Client: What are we starting from?

Consultant: A nanobody against a DUF1840 domain-containing protein from Roseateles.

Target: MLYCFKSKAAADVIMMADSAEAVLRLMGRDPSPQGILVSAELAGYIQKLEAGVADDEAQFQRAVDEAVAAGQPAPRRQGVTLRQRAWPLRDLMQRSLKEGADVVWGV

Starting nanobody: QVQLVESGGGSVQPGGSLRLSCVVSGYIYSIYFKGWFRQVPGKGLEWVSGIDPLDGKTYYADSVKGRFTISQDNAKNTVYLQMNSLKPEDTAMYYCAATGYDPDIGGFELYWGKGTQVTVSS

The predicted pose of the binder on its target:
Amino acid sequence: MLYCFKSKAAADVIMMADSAEAVLRLMGRDPSPQGILVSAELAGYIQKLEAGVADDEAQFQRAVDEAVAAGQPAPRRQGVTLRQRAWPLRDLMQRSLKEGADVVWGV
Amino acid sequence: QVQLVESGGGSVQPGGSLRLSCVVSGYIYSIYFKGWFRQVPGKGLEWVSGIDPLDGKTYYADSVKGRFTISQDNAKNTVYLQMNSLKPEDTAMYYCAATGYDPDIGGFELYWGKGTQVTVSS
Repeated sequence: MLYCFKSKAAADVIMMADSAEAVLRLMGRDPSPQGILVSAELAGYIQKLEAGVADDEAQFQRAVDEAVAAGQPAPRRQGVTLRQRAWPLRDLMQRSLKEGADVVWGV
Repeated sequence: QVQLVESGGGSVQPGGSLRLSCVVSGYIYSIYFKGWFRQVPGKGLEWVSGIDPLDGKTYYADSVKGRFTISQDNAKNTVYLQMNSLKPEDTAMYYCAATGYDPDIGGFELYWGKGTQVTVSS
């Protein structure tokens, strides 16, 4: 139901399971009730997360371009974007990387 | 300064009802979690209920499903917890919590209220 991501570098980040699992998948992790992102690997996880968000935004921009080319109204973003969903955990990971701290949950 | 202020606690008989309120004041640029936790003295914090303010989805611990309802009124910056069919094991200090971006720190913070006591006694 709830993920609590912890690091010595920053305040805990609480995310509901749907959001947390979506973001974990972006960084190439299968969701799990407990886990660790070791500090040495954080840069790679952040890069994967950012690439996933960029791909989502590029797919949306292609949909906009196709609608405009077809002479139709451009689609609009509705609801919460993947970038917004990912921001709290991305922030925690960036701060943890800077301080050499691991990110853990479920422990 | 961000402040979370709970109210609505008190004493009730088993089977009774209470409604907790949590008023959020101060600057929270984005709120990514609002919810309720509880603590019995000598035990750890237990998550009770949460709401994702981004899409409005609500979540409950198994021990309170069907009895408790979380809701929010964004115009009043208030989160509610309606507690029905209260049991003696619901006796605890109830804390409101929120996670949001704090531009003064340049990062996300976890904010806590001071708590409100709920006592269910026969």

Structures and binding effects alike are computed, not measured. Numbering runs sequentially along each chain.

Client: How does it sit?

Consultant: The binder's F33, F37, W47, Y59 and L110 cover the target's strand residues L2, I14 and M16. Its Y29, Y32, Y101 and F108 gather around the target's helical W87. In CDR2, D52 and D55 form salt bridges with target R85. Each candidate mutates the parent, the best binder so far.

Client: L54H/F108L would impair predicted recognition. True?

Consultant: True, severely. The parent's L54 in CDR2 rests against target V80 and R85, and F108 in CDR3 against W87, P88 and D91. The candidate has no reliable placement. Added polarity or the lost ring could be responsible.

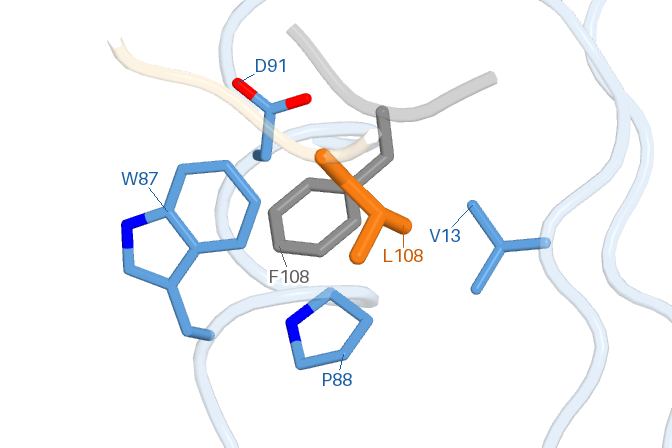
F108L near target V13, W87, P88 and D91, with the old side chain gray, the new orange and target residues blue. The close-ups each come from a single predicted structure, whose polar contacts are dashed; the text goes by what most predictions agree on, which may be fewer bonds.

Client: Could T99N give a tighter modelled hold?

Consultant: Yes, tighter, making it the parent. In CDR3, threonine only grazes target I14, whereas asparagine hydrogen-bonds to its backbone. The longer amide probably reaches the strand better. Binder G106 also gains a backbone hydrogen bond to target R95, while F108 loses one to D91.

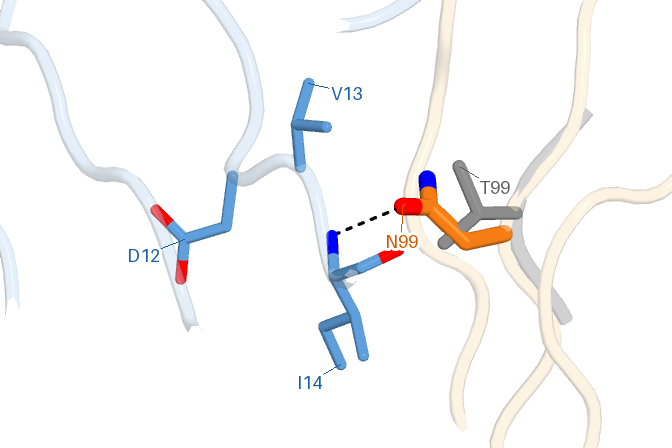
T99N beside target D12, V13 and I14.

Client: Is predicted binding lower or higher after Y29F/F33W?

Consultant: Essentially the same, so the parent stays. In CDR1, F29 eases away from target W87, while the larger W33 adds target L2 to its contacts with I14 and M16. The backbone bond to D91 returns and the one to R95 goes.

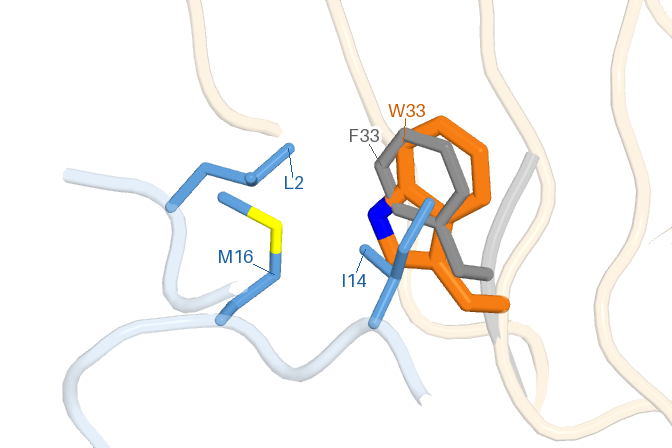
F33W with target L2, I14 and M16.

Client: Y32R/L54Y would harm recognition in the predictions. True?

Consultant: True, greatly. The parent's Y32 lies against target W87 and P88 and hydrogen-bonds to Q84's backbone, while L54 meets V80. No dependable pose emerges. Arginine may be unwelcome near target R85, or tyrosine too bulky at 54.

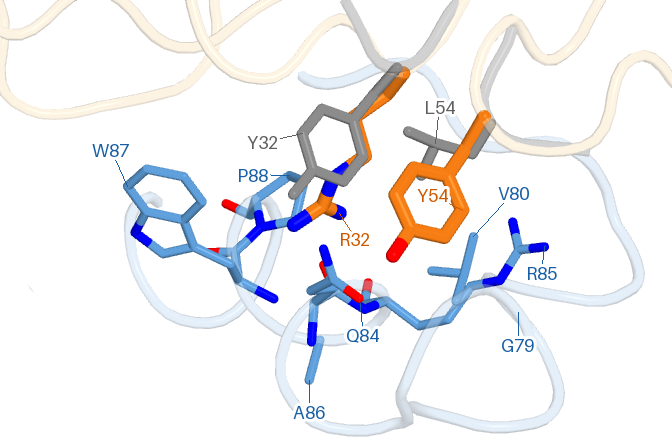
Y32R/L54Y laid onto the parent's pose, near target V80, Q84, R85, W87 and P88.

Client: Could Y29W tighten the computed hold?

Consultant: No, it stays similar, and we keep the parent. Tyrosine leans on target W87, but tryptophan finds no consistent partner, and binder Y59 loses its hydrogen bond to target D18. The contact at 29 seems dispensable.

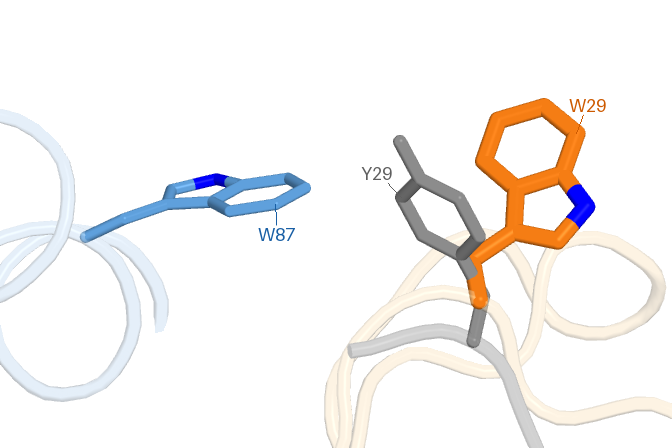
Y29W and target W87.

Client: Does Y32F/F33Y lower or raise predicted binding?

Consultant: It raises it, and both carry forward. Without the hydroxyl, residue 32 gives up target Q84 and W87, keeps P88 and gains V13 and I14, nonpolar neighbours suited to phenylalanine. Y33 adds target L2 to I14 and M16. This candidate cannot divide the credit.

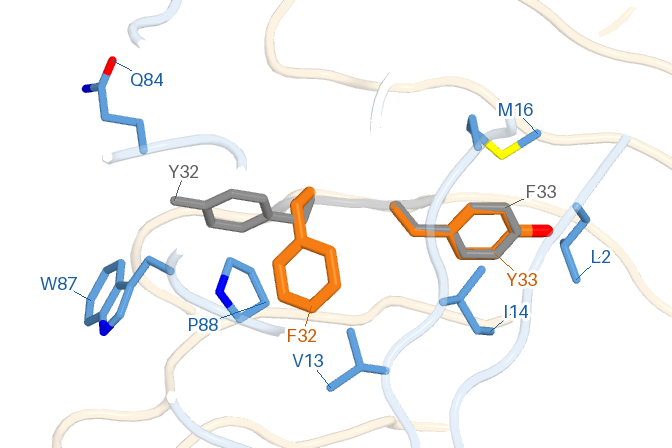
Y32F/F33Y among target L2, V13, I14, M16, Q84, W87 and P88.

Client: G107Q/E109Q would impair modelled recognition. True?

Consultant: Not true; it improves, giving a new parent. In CDR3, Q107 supplies a side chain to rest against target R95, which glycine only brushes. Residue 109 still skims target A11, and binder Y59 settles against D18. The added contact may help, as may removing a negative charge near target D12.

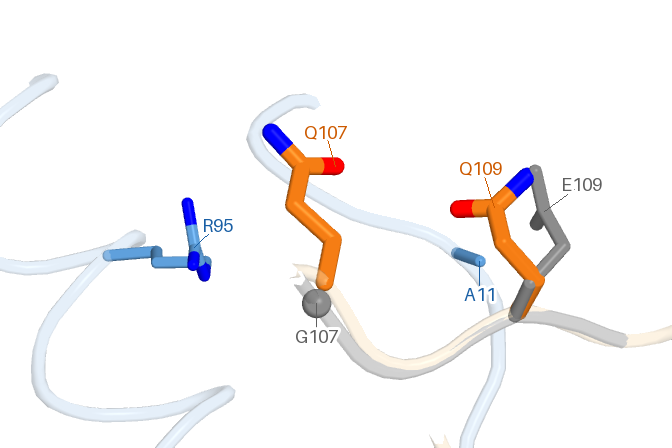
G107Q/E109Q with target A11 and R95.

Client: Could Y29S/P53A strengthen the predicted grip?

Consultant: Yes, and this becomes the parent. Neither position, in CDR1 and CDR2 respectively, steadily touches the target before or after. Binder L54 gains target R85, while F32 loses I14 and Y59 its close fit against D18. These contacts don't explain the gain.

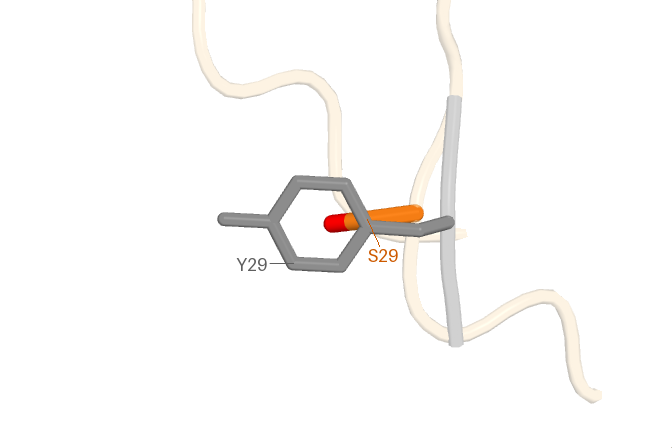
Y29S, with no target residue close enough to draw.

Client: Is computed binding lower or higher with Y33S/N99I?

Consultant: Far lower, with no trustworthy pose. The parent's Y33 covers target I14 and M16, and N99 now hydrogen-bonds to the backbone of both D12 and I14. Serine lacks the ring and isoleucine's side chain cannot hydrogen-bond, so either loss could matter.

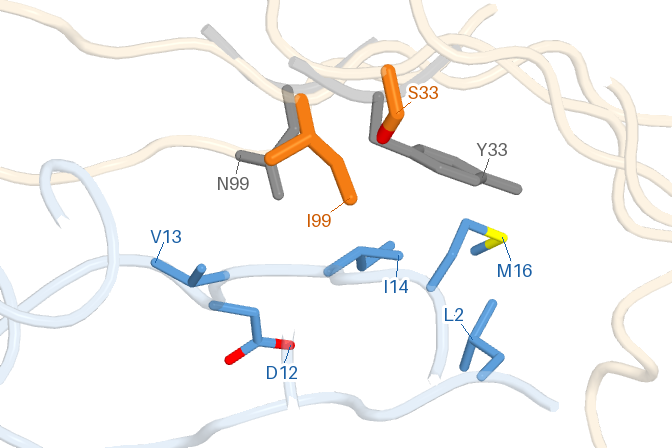
Y33S/N99I laid onto the parent's pose, near target D12, V13, I14 and M16.

Client: S30N/Y33F would weaken predicted recognition. True?

Consultant: Not true; it stays steady, and the parent remains. N30 in CDR1 makes fuller contact with target W87 than serine does. F33 covers target I14 and M16 just as tyrosine does, suggesting the hydroxyl matters little.

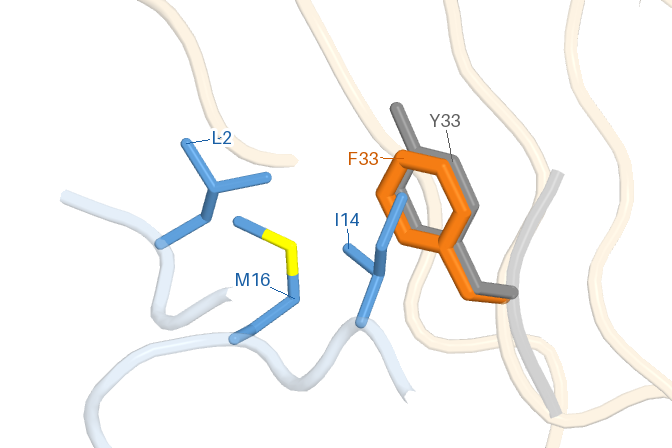
Y33F beside target L2, I14 and M16.

Client: Could Y33L/F108Y give a firmer modelled hold?

Consultant: No, a much looser one, without a reliable placement. Leucine may cover target I14 and M16 less well than a ring. Alternatively, the added hydroxyl at 108 may fit poorly where phenylalanine meets target W87, P88 and D91.

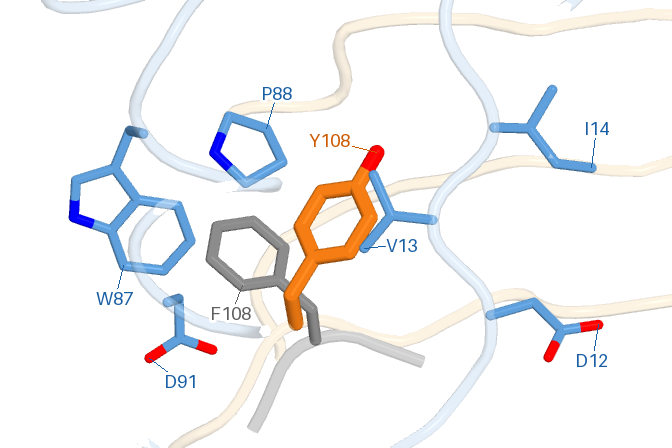
F108Y near target V13, I14, W87, P88 and D91.

Client: Which way does predicted binding go after F32Y/L110A?

Consultant: Sharply lower. Y32 keeps target V13 and P88 and gains a hydrogen bond to I14's backbone, while binder N99 loses its own bond there. In CDR3, alanine abandons L110's contact with target I14, merely grazing A11 and D12. Competition for the backbone or lost nonpolar cover could explain it.

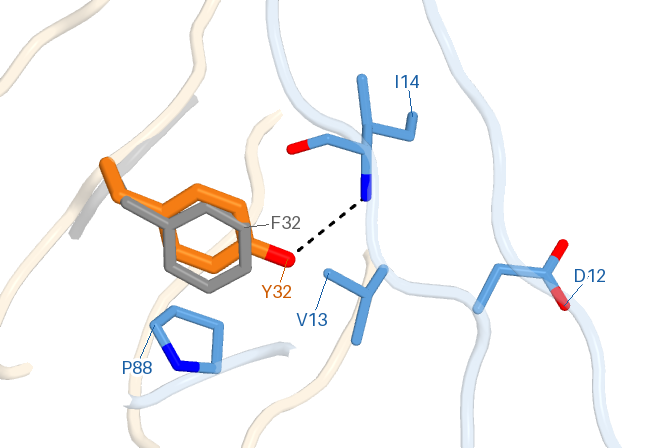
F32Y with target D12, V13, I14 and P88.

Client: N99L/F108W would impair computed recognition. True?

Consultant: True, it is impaired. L99 touches target V13 but forfeits both backbone hydrogen bonds. W108 keeps target W87, P88 and D91. Binder F32 shifts from V13 to M15 and R85, and L54 gains Q84. The missing bonds are a plausible cause, though tryptophan's bulk may contribute.

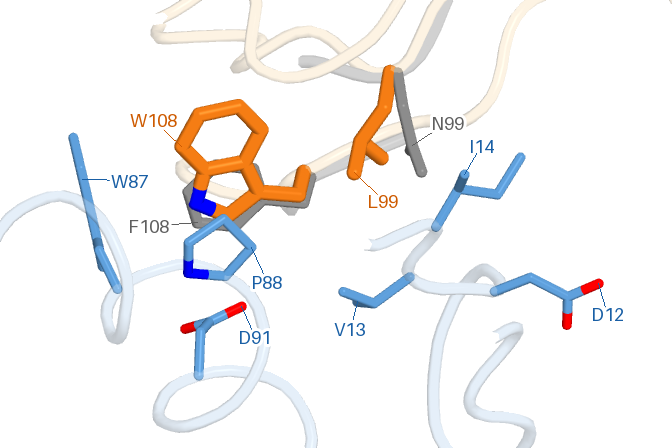
N99L/F108W among target D12, V13, I14, W87, P88 and D91.

Client: Could D52I/L110D tighten the predicted hold?

Consultant: No, it loosens greatly, and no dependable pose emerges. The parent's D52 hydrogen-bonds to target S19 and pairs with R85, neither of which isoleucine can do. Aspartate at 110 would put a charge where leucine meets nonpolar target I14. Either could be costly.

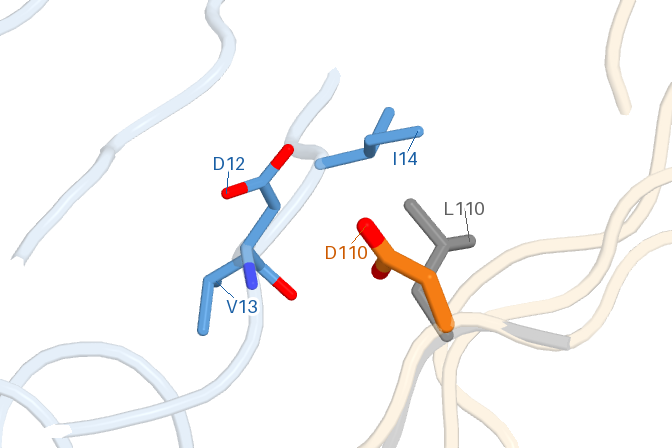
L110D laid onto the parent's pose, near target D12, V13 and I14.

Client: Is modelled binding lower or higher after S30N alone?

Consultant: Neither, so the parent stands. Asparagine again rests against target W87, which serine only brushes, without evident benefit. That also suggests Y33F is roughly neutral in the earlier pair.

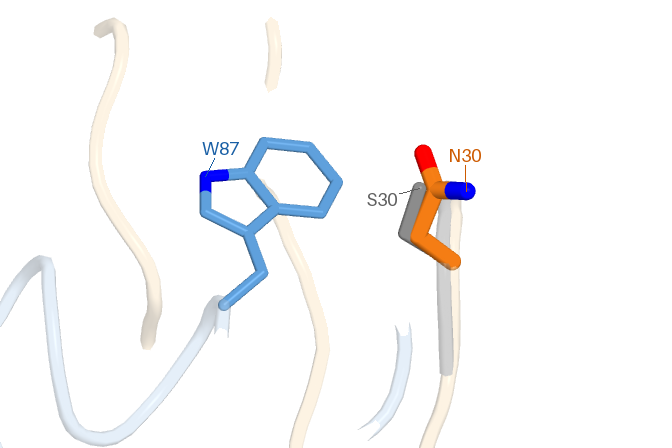
S30N beside target W87.

Client: N99T/L110M would hurt predicted recognition. True?

Consultant: True, badly. Threonine loses the bonds to the backbone of target D12 and I14, while methionine keeps leucine's contact with I14. Binder F32 loses target V13, and L54 gains Q84. The earlier gain from T99N points to position 99, though methionine may share the blame.

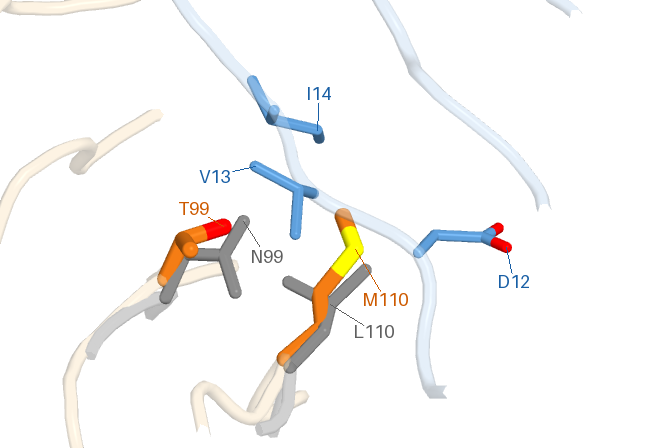
N99T/L110M with target D12, V13 and I14.

Client: Which design is best overall?

Consultant: The one carrying Y29S/Y32F/F33Y/P53A/T99N/G107Q/E109Q. Its predicted binding is far better than the start's, and its interface is modelled with confidence.

Final nanobody: QVQLVESGGGSVQPGGSLRLSCVVSGYISSIFYKGWFRQVPGKGLEWVSGIDALDGKTYYADSVKGRFTISQDNAKNTVYLQMNSLKPEDTAMYYCAANGYDPDIGQFQLYWGKGTQVTVSS

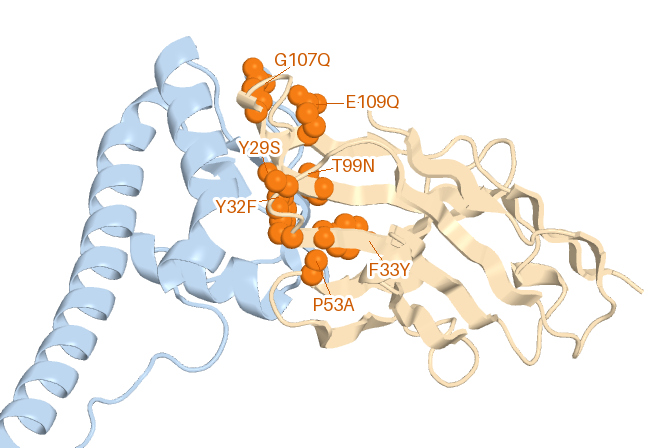
The final complex, target pale blue and binder pale orange, with side chains that differ from the start as orange spheres.

Client: So what does this target want?

Consultant: The predictions favor nonpolar cover for the target's strands, with hydrogen bonds to their backbone. On the binder, that means an aromatic ring at 33, leucine at 110 and framework F37 and W47 over target L2, I14 and M16. Asparagine at 99, the only gain traced to a single mutation, supplies the backbone bonds.

They also favor F32 against target V13 and P88, Y101 and F108 against W87, and Q107 along R95. In CDR2, keep D52 and D55 paired with target R85, L54 beside V80, and Y59 bonded to D18. Larger side chains at 29 and 30 bring no predicted benefit.

Avoid removing the ring at 33, the amide at 99 or the acid at 52, putting a charge at 32, or replacing L54, F108 or L110. Those setbacks all come from paired mutations, so the blame on any one position remains an inference.